Engineer: The target is RNA pyrophosphohydrolase from Xanthomonas campestris pv. campestris: MIDPDGFRPNVGIVLMREDGQVFWARRVRRDGWQFPQGGMNTDETPVEAMYRELREETGLLPEHVELLGATPGWLRYRLPSRAVRRNERQVCIGQKQVWFLLQFTGQESHLKLDHTDSPEFDHWRWVDFWYPVEHVVMFKRGVYARALRHLAPLAQTVAGPAAVGVMPQRALEAWLPGSSAAGHDRPRKRPRKRGGVLPVRINND

The starting nanobody, numbered sequentially along its chain, is: QLQLVESGGGLVQAGGSMRLSCAASRNVPLILMGWHRQAPGKQRELVAKIDLVGGNYADSVKGRFTISRDNTKNTVYLQMNSLKVEDTAVYYCAAGGTVSGWDYWGQGTQVTVSS

Predicted structure:
């Protein structure tokens, strides 16, 4: 389902070990590595979509993770021009995403990339928290930087500041409002300068 | 033992508005909260649901009803506008600790829409 502004709702998943390293996976059909992500169905809440995508792309069930938090609101990015399919009734010009931070509490034997008939990934590894911002395809680097900046304080409460580290200089440049990457849109909401993450895992005590 | 306590039901004329509230008796982790309804002689149906991030609505109420929650109080609200006679039902608050099901249910509150 595409919204009136041409954006498809989507969820992204940052799956993190207790030591701060994050799940990083290689796509089957295209050369390139990314976080798990996927579109929302019309009858789903964002958390429902997140658990469905987690299962479909990694085989992990809710009992294998702990939900630590999510980014506030939608983070938007535009598709490159050649990826826009103009022969459809509703043209999708980009995606709008909510990103979730999950702590991995299962075992690596629970990871099953071939869980479905059409797997998204064929390889995976753990990488440093900020590594993906510099290694994902160019048009996603802005939204990755924004997502990880919002989630880093929560990640630090689990893994500690040293294990998470600091946003690399190049990632900071991609995050700044007004960066010139052609596929990136700014959110249409009021600017804000907060910690940038939902602080609750599931209702604070 | 967790209890869900509804409030705000009653009688309203068609075209009117009503707000339902539901609070959990304890501050326990609840990912999913929502409202179902059961009209006389009908099966219970989902009206709206909301997680920690966003909500979803049945087609029959989309654009007229708004679900919201206060995560600091484990309280969910249903603002019902442009009410129709067919919205007459017992409305049940529900909640779950996961998204796979509804673990907790309220006793229900009657909403009656008349002209």
């Amino acid at each position: 389902m595409i919204d009136p502004d041409g954006f498809r709702p989507n969820v992204g998943i940052v799956l993190m070990r207790e030591d701060g390293q994050v799940f990083w996976a290689r796509r089957v059909r295209r050369d390139g590595w990314q976080f798990p992500q996927g579109g929302m169905n019309t009858d789903e809440t964002p958390v429902e979509a997140m658990y469905r995508e987690l299962r479909e792309e990694t085989g992990l069930l809710p009992e294998h993770v702990e939900l630590l938090g999510a980014t506030p609101g939608w983070l938007r990015y535009r598709l490159p021009s050649r990826a826009v399919r103009r022969n459809e009734r509703q043209v999708c010009i980009g995606q709008k995403q909510v990103w979730f931070l999950l702590q991995f509490t299962g075992q690596e034997s629970h990871l099953k990339l071939d869980h479905t008939d059409s797997p998204e990934f064929d390889h995976w590894r753990w990488v440093d928290f900020w590594y993906p911002v510099e290694h994902v395809v160019m048009f996603k680097r802005g939204v990755y930087a924004r997502a990880l900046r919002h989630l880093a304080p929560l990640a630090q409460t689990v893994a500690g500041p040293a294990a998470v580290g600091v946003m690399p200089q190049r990632a900071l440049e991609a995050w700044l409002p007004g960066s010139s990457a052609a596929g990136h849109d700014r959110p249409r909401k009021r600017p804000r300068k907060r910690g940038g993450v939902l602080p609750v895992r599931i209702n604070n005590d | 033992q967790l209890q869900l306590v509804e409030s705000g039901g009653g009688l309203v004329q068609a075209g009117g508005s009503m707000r339902l509230s539901c609070a959990a008796s304890r501050n326990v982790p609840l990912i999913l909260m929502g409202w179902h309804r059961q009209a006389p002689g009908k099966q219970r149906e989902l009206v709206a649901k909301i997680d920690l991030v966003g909500g979803n609505y049945a087609d029959s109420v989309k654009g007229r009803f708004t679900i919201s929650r206060d995560n600091t109080k484990n309280t969910v609200y249903l603002q019902m506008n442009s009410l129709k006679v067919e919205d007459t039902a017992v409305y049940y608050c529900a909640a779950g600790g996961t998204v796979s099901g509804w673990d907790y249910w309220g006793q229900g509150t009657q909403v009656t829409v008349s002209s």

Analyst: All structures and binding effects here come from computation rather than measurement.

Engineer: What does D51L in the binder's CDR2 do?

Analyst: It is predicted to be strongly deleterious. Binder D51 hydrogen-bonds to target T45 and the backbone of V47, where a loop enters a helix. Leucine cannot make those bonds, which may explain why the variant has no reliable pose.

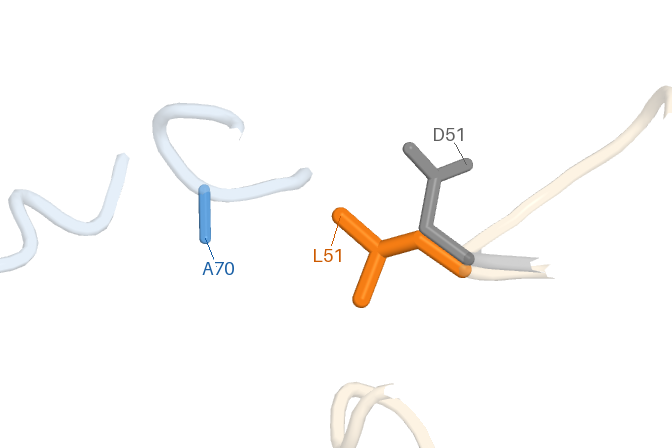
D51L near target A70, with the old binder overlaid on the new pose, the old side chain gray, the new orange and target residues blue. Each close-up shows one of several predicted models, with close polar atoms joined by dashes; the discussion ignores those that don't recur across predictions.

Engineer: And V53M, in the same loop?

Analyst: This too is predicted to be strongly deleterious, so the starting design stays. Binder V53 rests against target P46, V98 and F100. Flexible methionine may fit that hydrophobic patch poorly, but the new pose is too uncertain to tell.

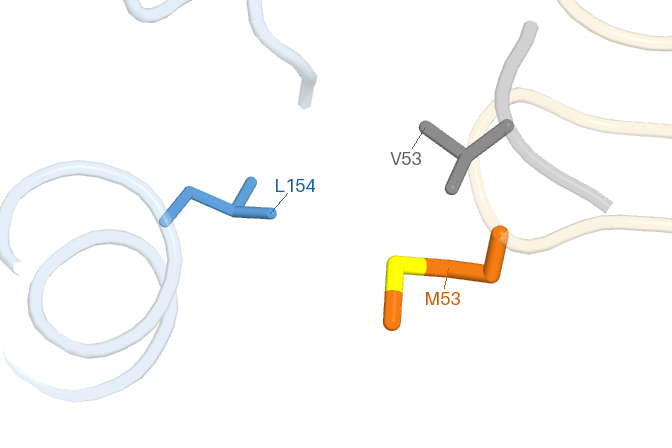
V53M near target L154, with the old binder overlaid on the new pose.

Engineer: What about L52F next door?

Analyst: That swap is predicted to be beneficial and gives a new running best. Leucine only grazes target V47, L67 and I202, whereas phenylalanine packs against V47, L67, A70 and F100. The broader ring probably covers this nonpolar surface better in this design.

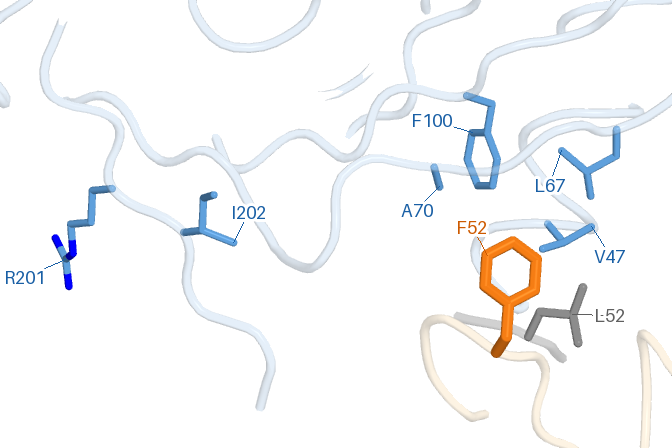
L52F with target V47, L67, A70 and F100.

Engineer: Suppose we add N56Y in CDR2 and G97R in CDR3.

Analyst: Together they are predicted to be beneficial, and both carry forward. The pose shifts, and binder position 56 trades hydrogen bonds to the backbone of target T42 and E44 for ring packing on T42 and D43. Position 97 has no stable contact before or after. Neither swap can be credited alone.

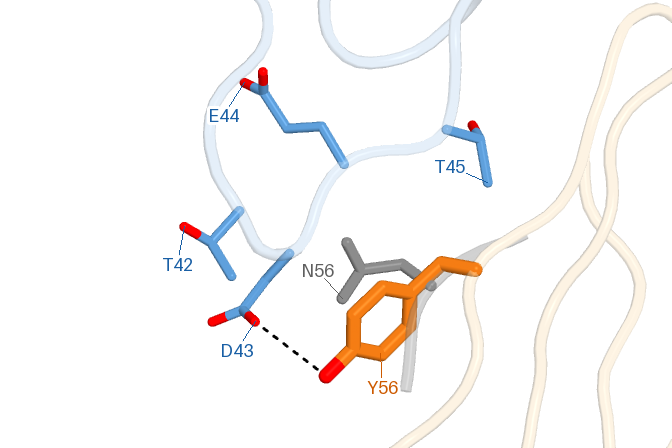
N56Y beside target T42, D43, E44 and T45.

Engineer: How does L32N in CDR1 fare?

Analyst: It is predicted to be deleterious and is dropped. A hydrogen bond replaces leucine's packing on target E48, while the binder moves and its K49 stops packing there too. The polar contact apparently does not repay the lost packing.

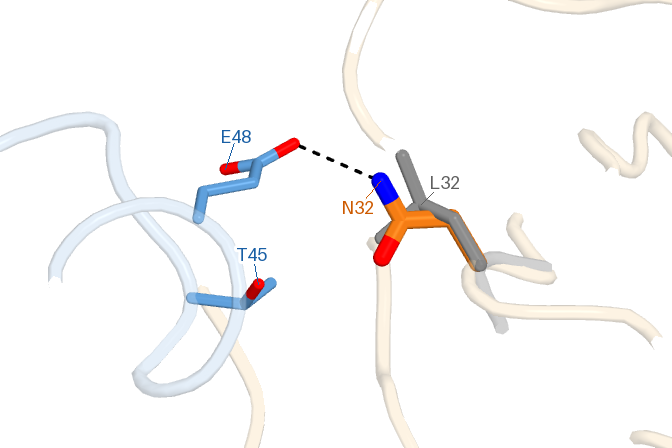
L32N with target T45 and E48.

Engineer: What happens with V53Y?

Analyst: Against the running best, it is predicted to be deleterious. Tyrosine keeps target P46 and F100, loses V98 and reaches V47, G69 and A70. The binder shifts, taking its L32 off target E48. Alongside the methionine result, this suggests the patch suits a compact side chain.

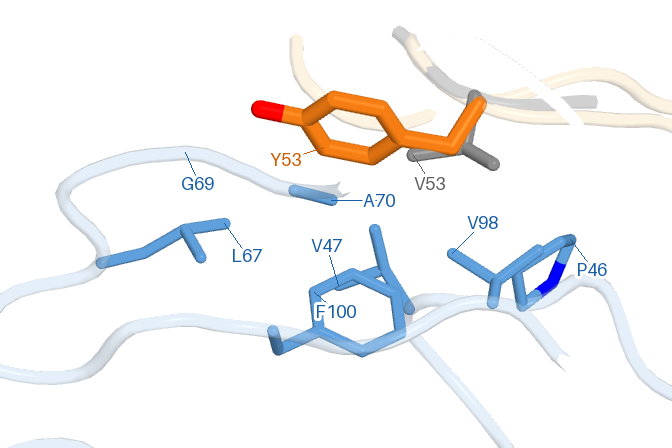
V53Y among target P46, V47, G69, A70, V98 and F100.

Engineer: And R97T with T98G, both in CDR3?

Analyst: The pair is predicted to be deleterious. Neither original residue holds a steady contact, and the replacements only brush target Y51 and either V47 or E48. Binder V99 loses target V47 and E48 as the pose moves, so the cost may come from a reshaped loop.

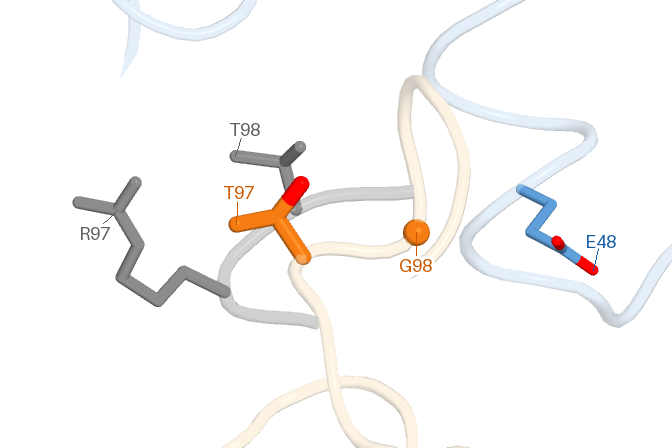
R97T and T98G near target E48, with the old binder overlaid on the new pose.

Engineer: What if I31L in CDR1 accompanies the reversal Y56N?

Analyst: The variant is predicted to be neutral, leaving the running best unchanged. Binder position 31 loses its light touch on target V47, while N56 regains its bonds to the target backbone. Binder T98 picks up target V47, E48 and Y51 as binder L32 and V99 shed contacts, so gains and losses may cancel.

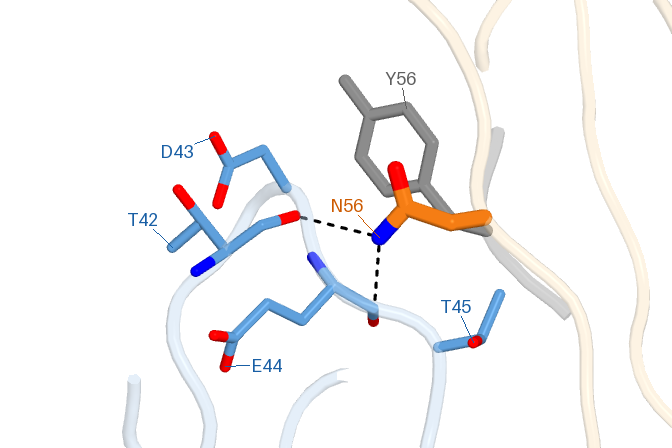
Y56N beside target T42, D43, E44 and T45.

Engineer: How about I31M alone?

Analyst: It is predicted to be strongly deleterious. Methionine loses isoleucine's faint contact with target V47, and the binder repositions, pulling its V99 off target V47 and Y51. Such a small local contact does not explain the size of the penalty.

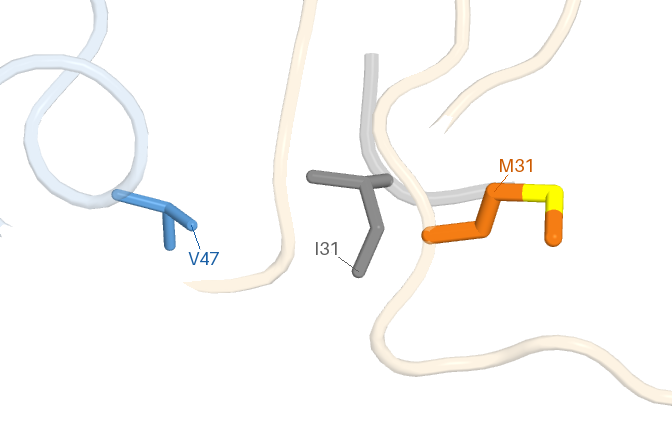
I31M near target V47.

Engineer: What does G96A do in CDR3?

Analyst: It is predicted to be slightly beneficial and joins the running best. Neither residue steadily touches the target, and binder V99 loses target V47 as the pose shifts. Alanine might stiffen the loop, but the contacts offer no explanation.

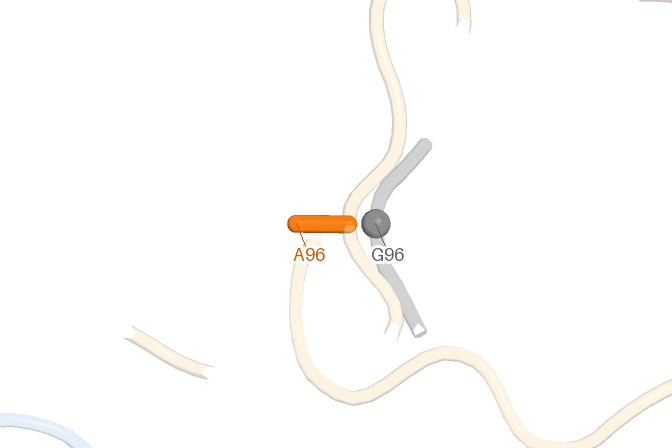
G96A, with no target residue close enough to draw.

Engineer: And reversing position 52 now, with F52L?

Analyst: That is predicted to be neutral, and F52 stays. Leucine merely skims target V47 and I202, but binder V53 moves onto target V47 and A70, which the ring had covered. That may compensate, suggesting phenylalanine's earlier advantage depends on its surroundings.

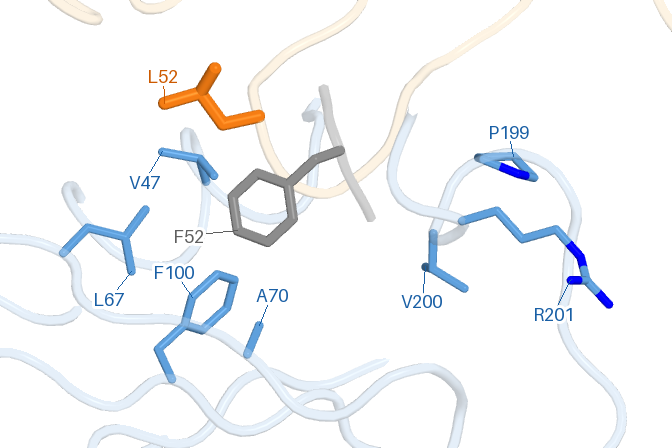
F52L with target V47, L67, A70 and F100.

Engineer: What about F52L together with A96G?

Analyst: This combination is predicted to be deleterious. Ring packing gives way to a backbone hydrogen bond with target N204, and binder L32 leaves target T45 and E48. Since F52L alone changes little, losing A96 seems to matter here, presumably indirectly, as position 96 still has no steady contact.

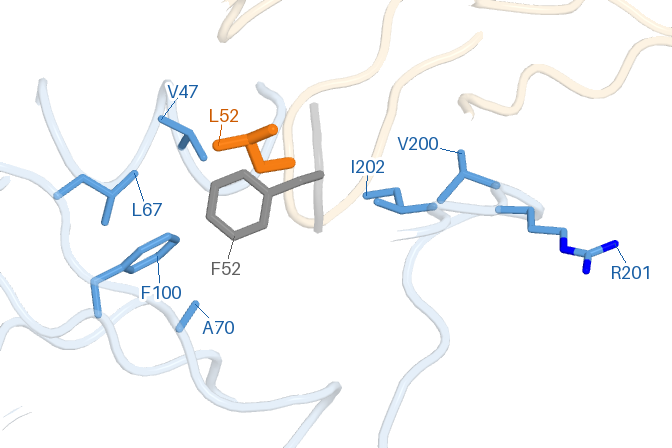
F52L with target V47, L67, A70, F100 and V200 through I202.

Engineer: And F52L with R97T?

Analyst: The effect is predicted to be neutral, so neither is kept. Leucine again makes only glancing contacts while binder V53 gains target V47 and A70, and position 97 remains unengaged. Arginine looks dispensable here, which casts suspicion on T98G in the earlier pair without isolating it.

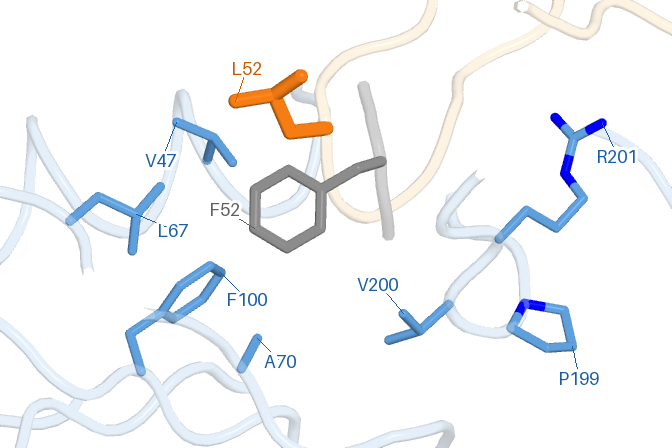
F52L with target V47, L67, A70, F100 and P199 through R201.

Engineer: How does F52L do alongside Y56L?

Analyst: These swaps are also predicted to be neutral and are not retained. Binder L52 moves to V197 near the target's C-terminus, while binder L56 lies against target D43, E44 and T45. That loop seems to accept aliphatic packing as well as a ring.

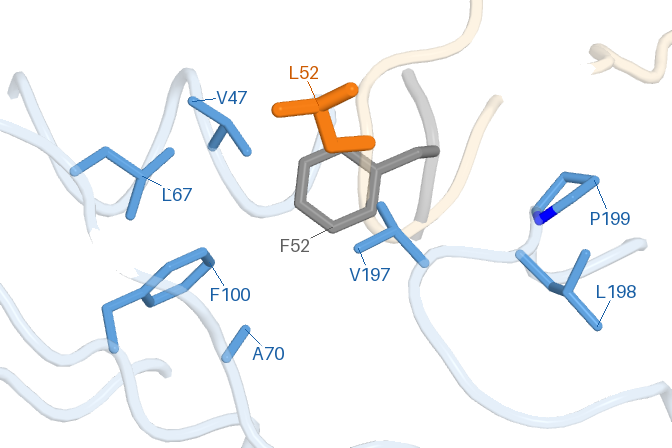
F52L with target V47, L67, A70, F100 and V197 through P199.

Engineer: What of K49R and G54I in CDR2?

Analyst: They are predicted to be strongly deleterious together, and no trustworthy pose emerges. Binder K49 forms a salt bridge with target E48 and hydrogen-bonds to the D43 backbone, while binder G54 grazes target T45 and P46. Arginine keeps the charge but may distort that geometry, or isoleucine may crowd the site. The two effects cannot be separated.

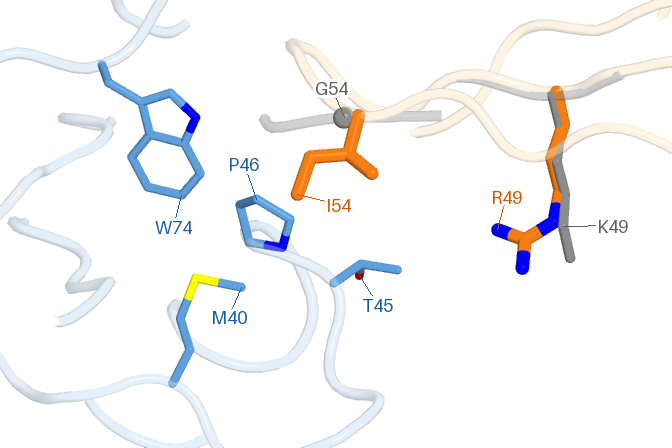
K49R and G54I near target M40, T45, P46 and W74, with the old binder overlaid on the new pose.

Engineer: And F52I?

Analyst: It is predicted to be neutral, so the running best stands. Isoleucine only brushes target V47 and L67 and loses A70, but binder V99 regains target V47, perhaps offsetting the missing ring.

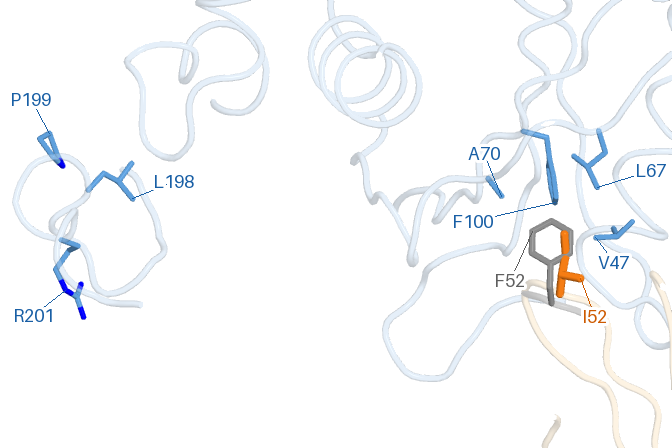
F52I with target V47, L67, A70 and F100.

Engineer: Which design comes out best overall?

Analyst: The one carrying L52F, N56Y, G96A and G97R, which is predicted to be far better than the start and has a confidently modelled interface: QLQLVESGGGLVQAGGSMRLSCAASRNVPLILMGWHRQAPGKQRELVAKIDFVGGYYADSVKGRFTISRDNTKNTVYLQMNSLKVEDTAVYYCAAARTVSGWDYWGQGTQVTVSS

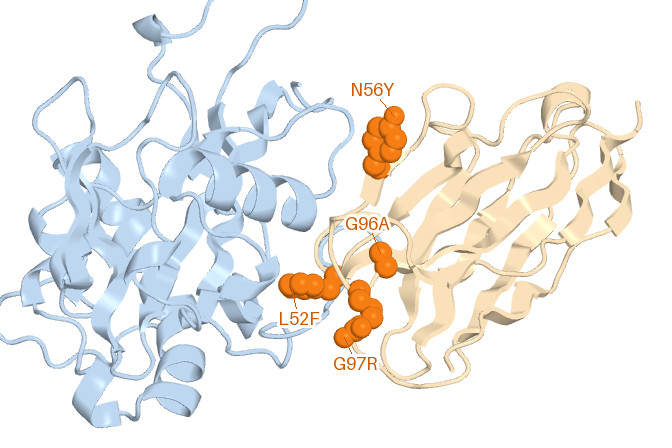
The final complex, with the target pale blue, the binder pale orange and side chains changed from the start as orange spheres.

Engineer: So what does this target want from a binder?

Analyst: The predictions favor polar anchors beside hydrophobic packing. Keep binder D51 as a hydrogen-bond acceptor for target T45 and the V47 backbone, and binder K49 for target E48 and the D43 backbone. Compact binder V53 suits target P46, V98 and F100, while nonpolar binder I31, L32 and V99 cover the target helix at V47, E48 and Y51.

Binder position 52 takes phenylalanine against target V47, L67 and A70, though leucine or isoleucine does about as well in the final background. Binder Y56 packs on target T42 and D43, with asparagine or leucine tolerated in paired swaps. Binder A96 is slightly favored over glycine.

The predictions argue against leucine at binder position 51, methionine or tyrosine at 53, methionine at 31 and asparagine at 32, as well as K49R with G54I and R97T with T98G. New contacts with the target's C-terminal stretch are not worth chasing, since they appear only in variants predicted to be neutral or deleterious.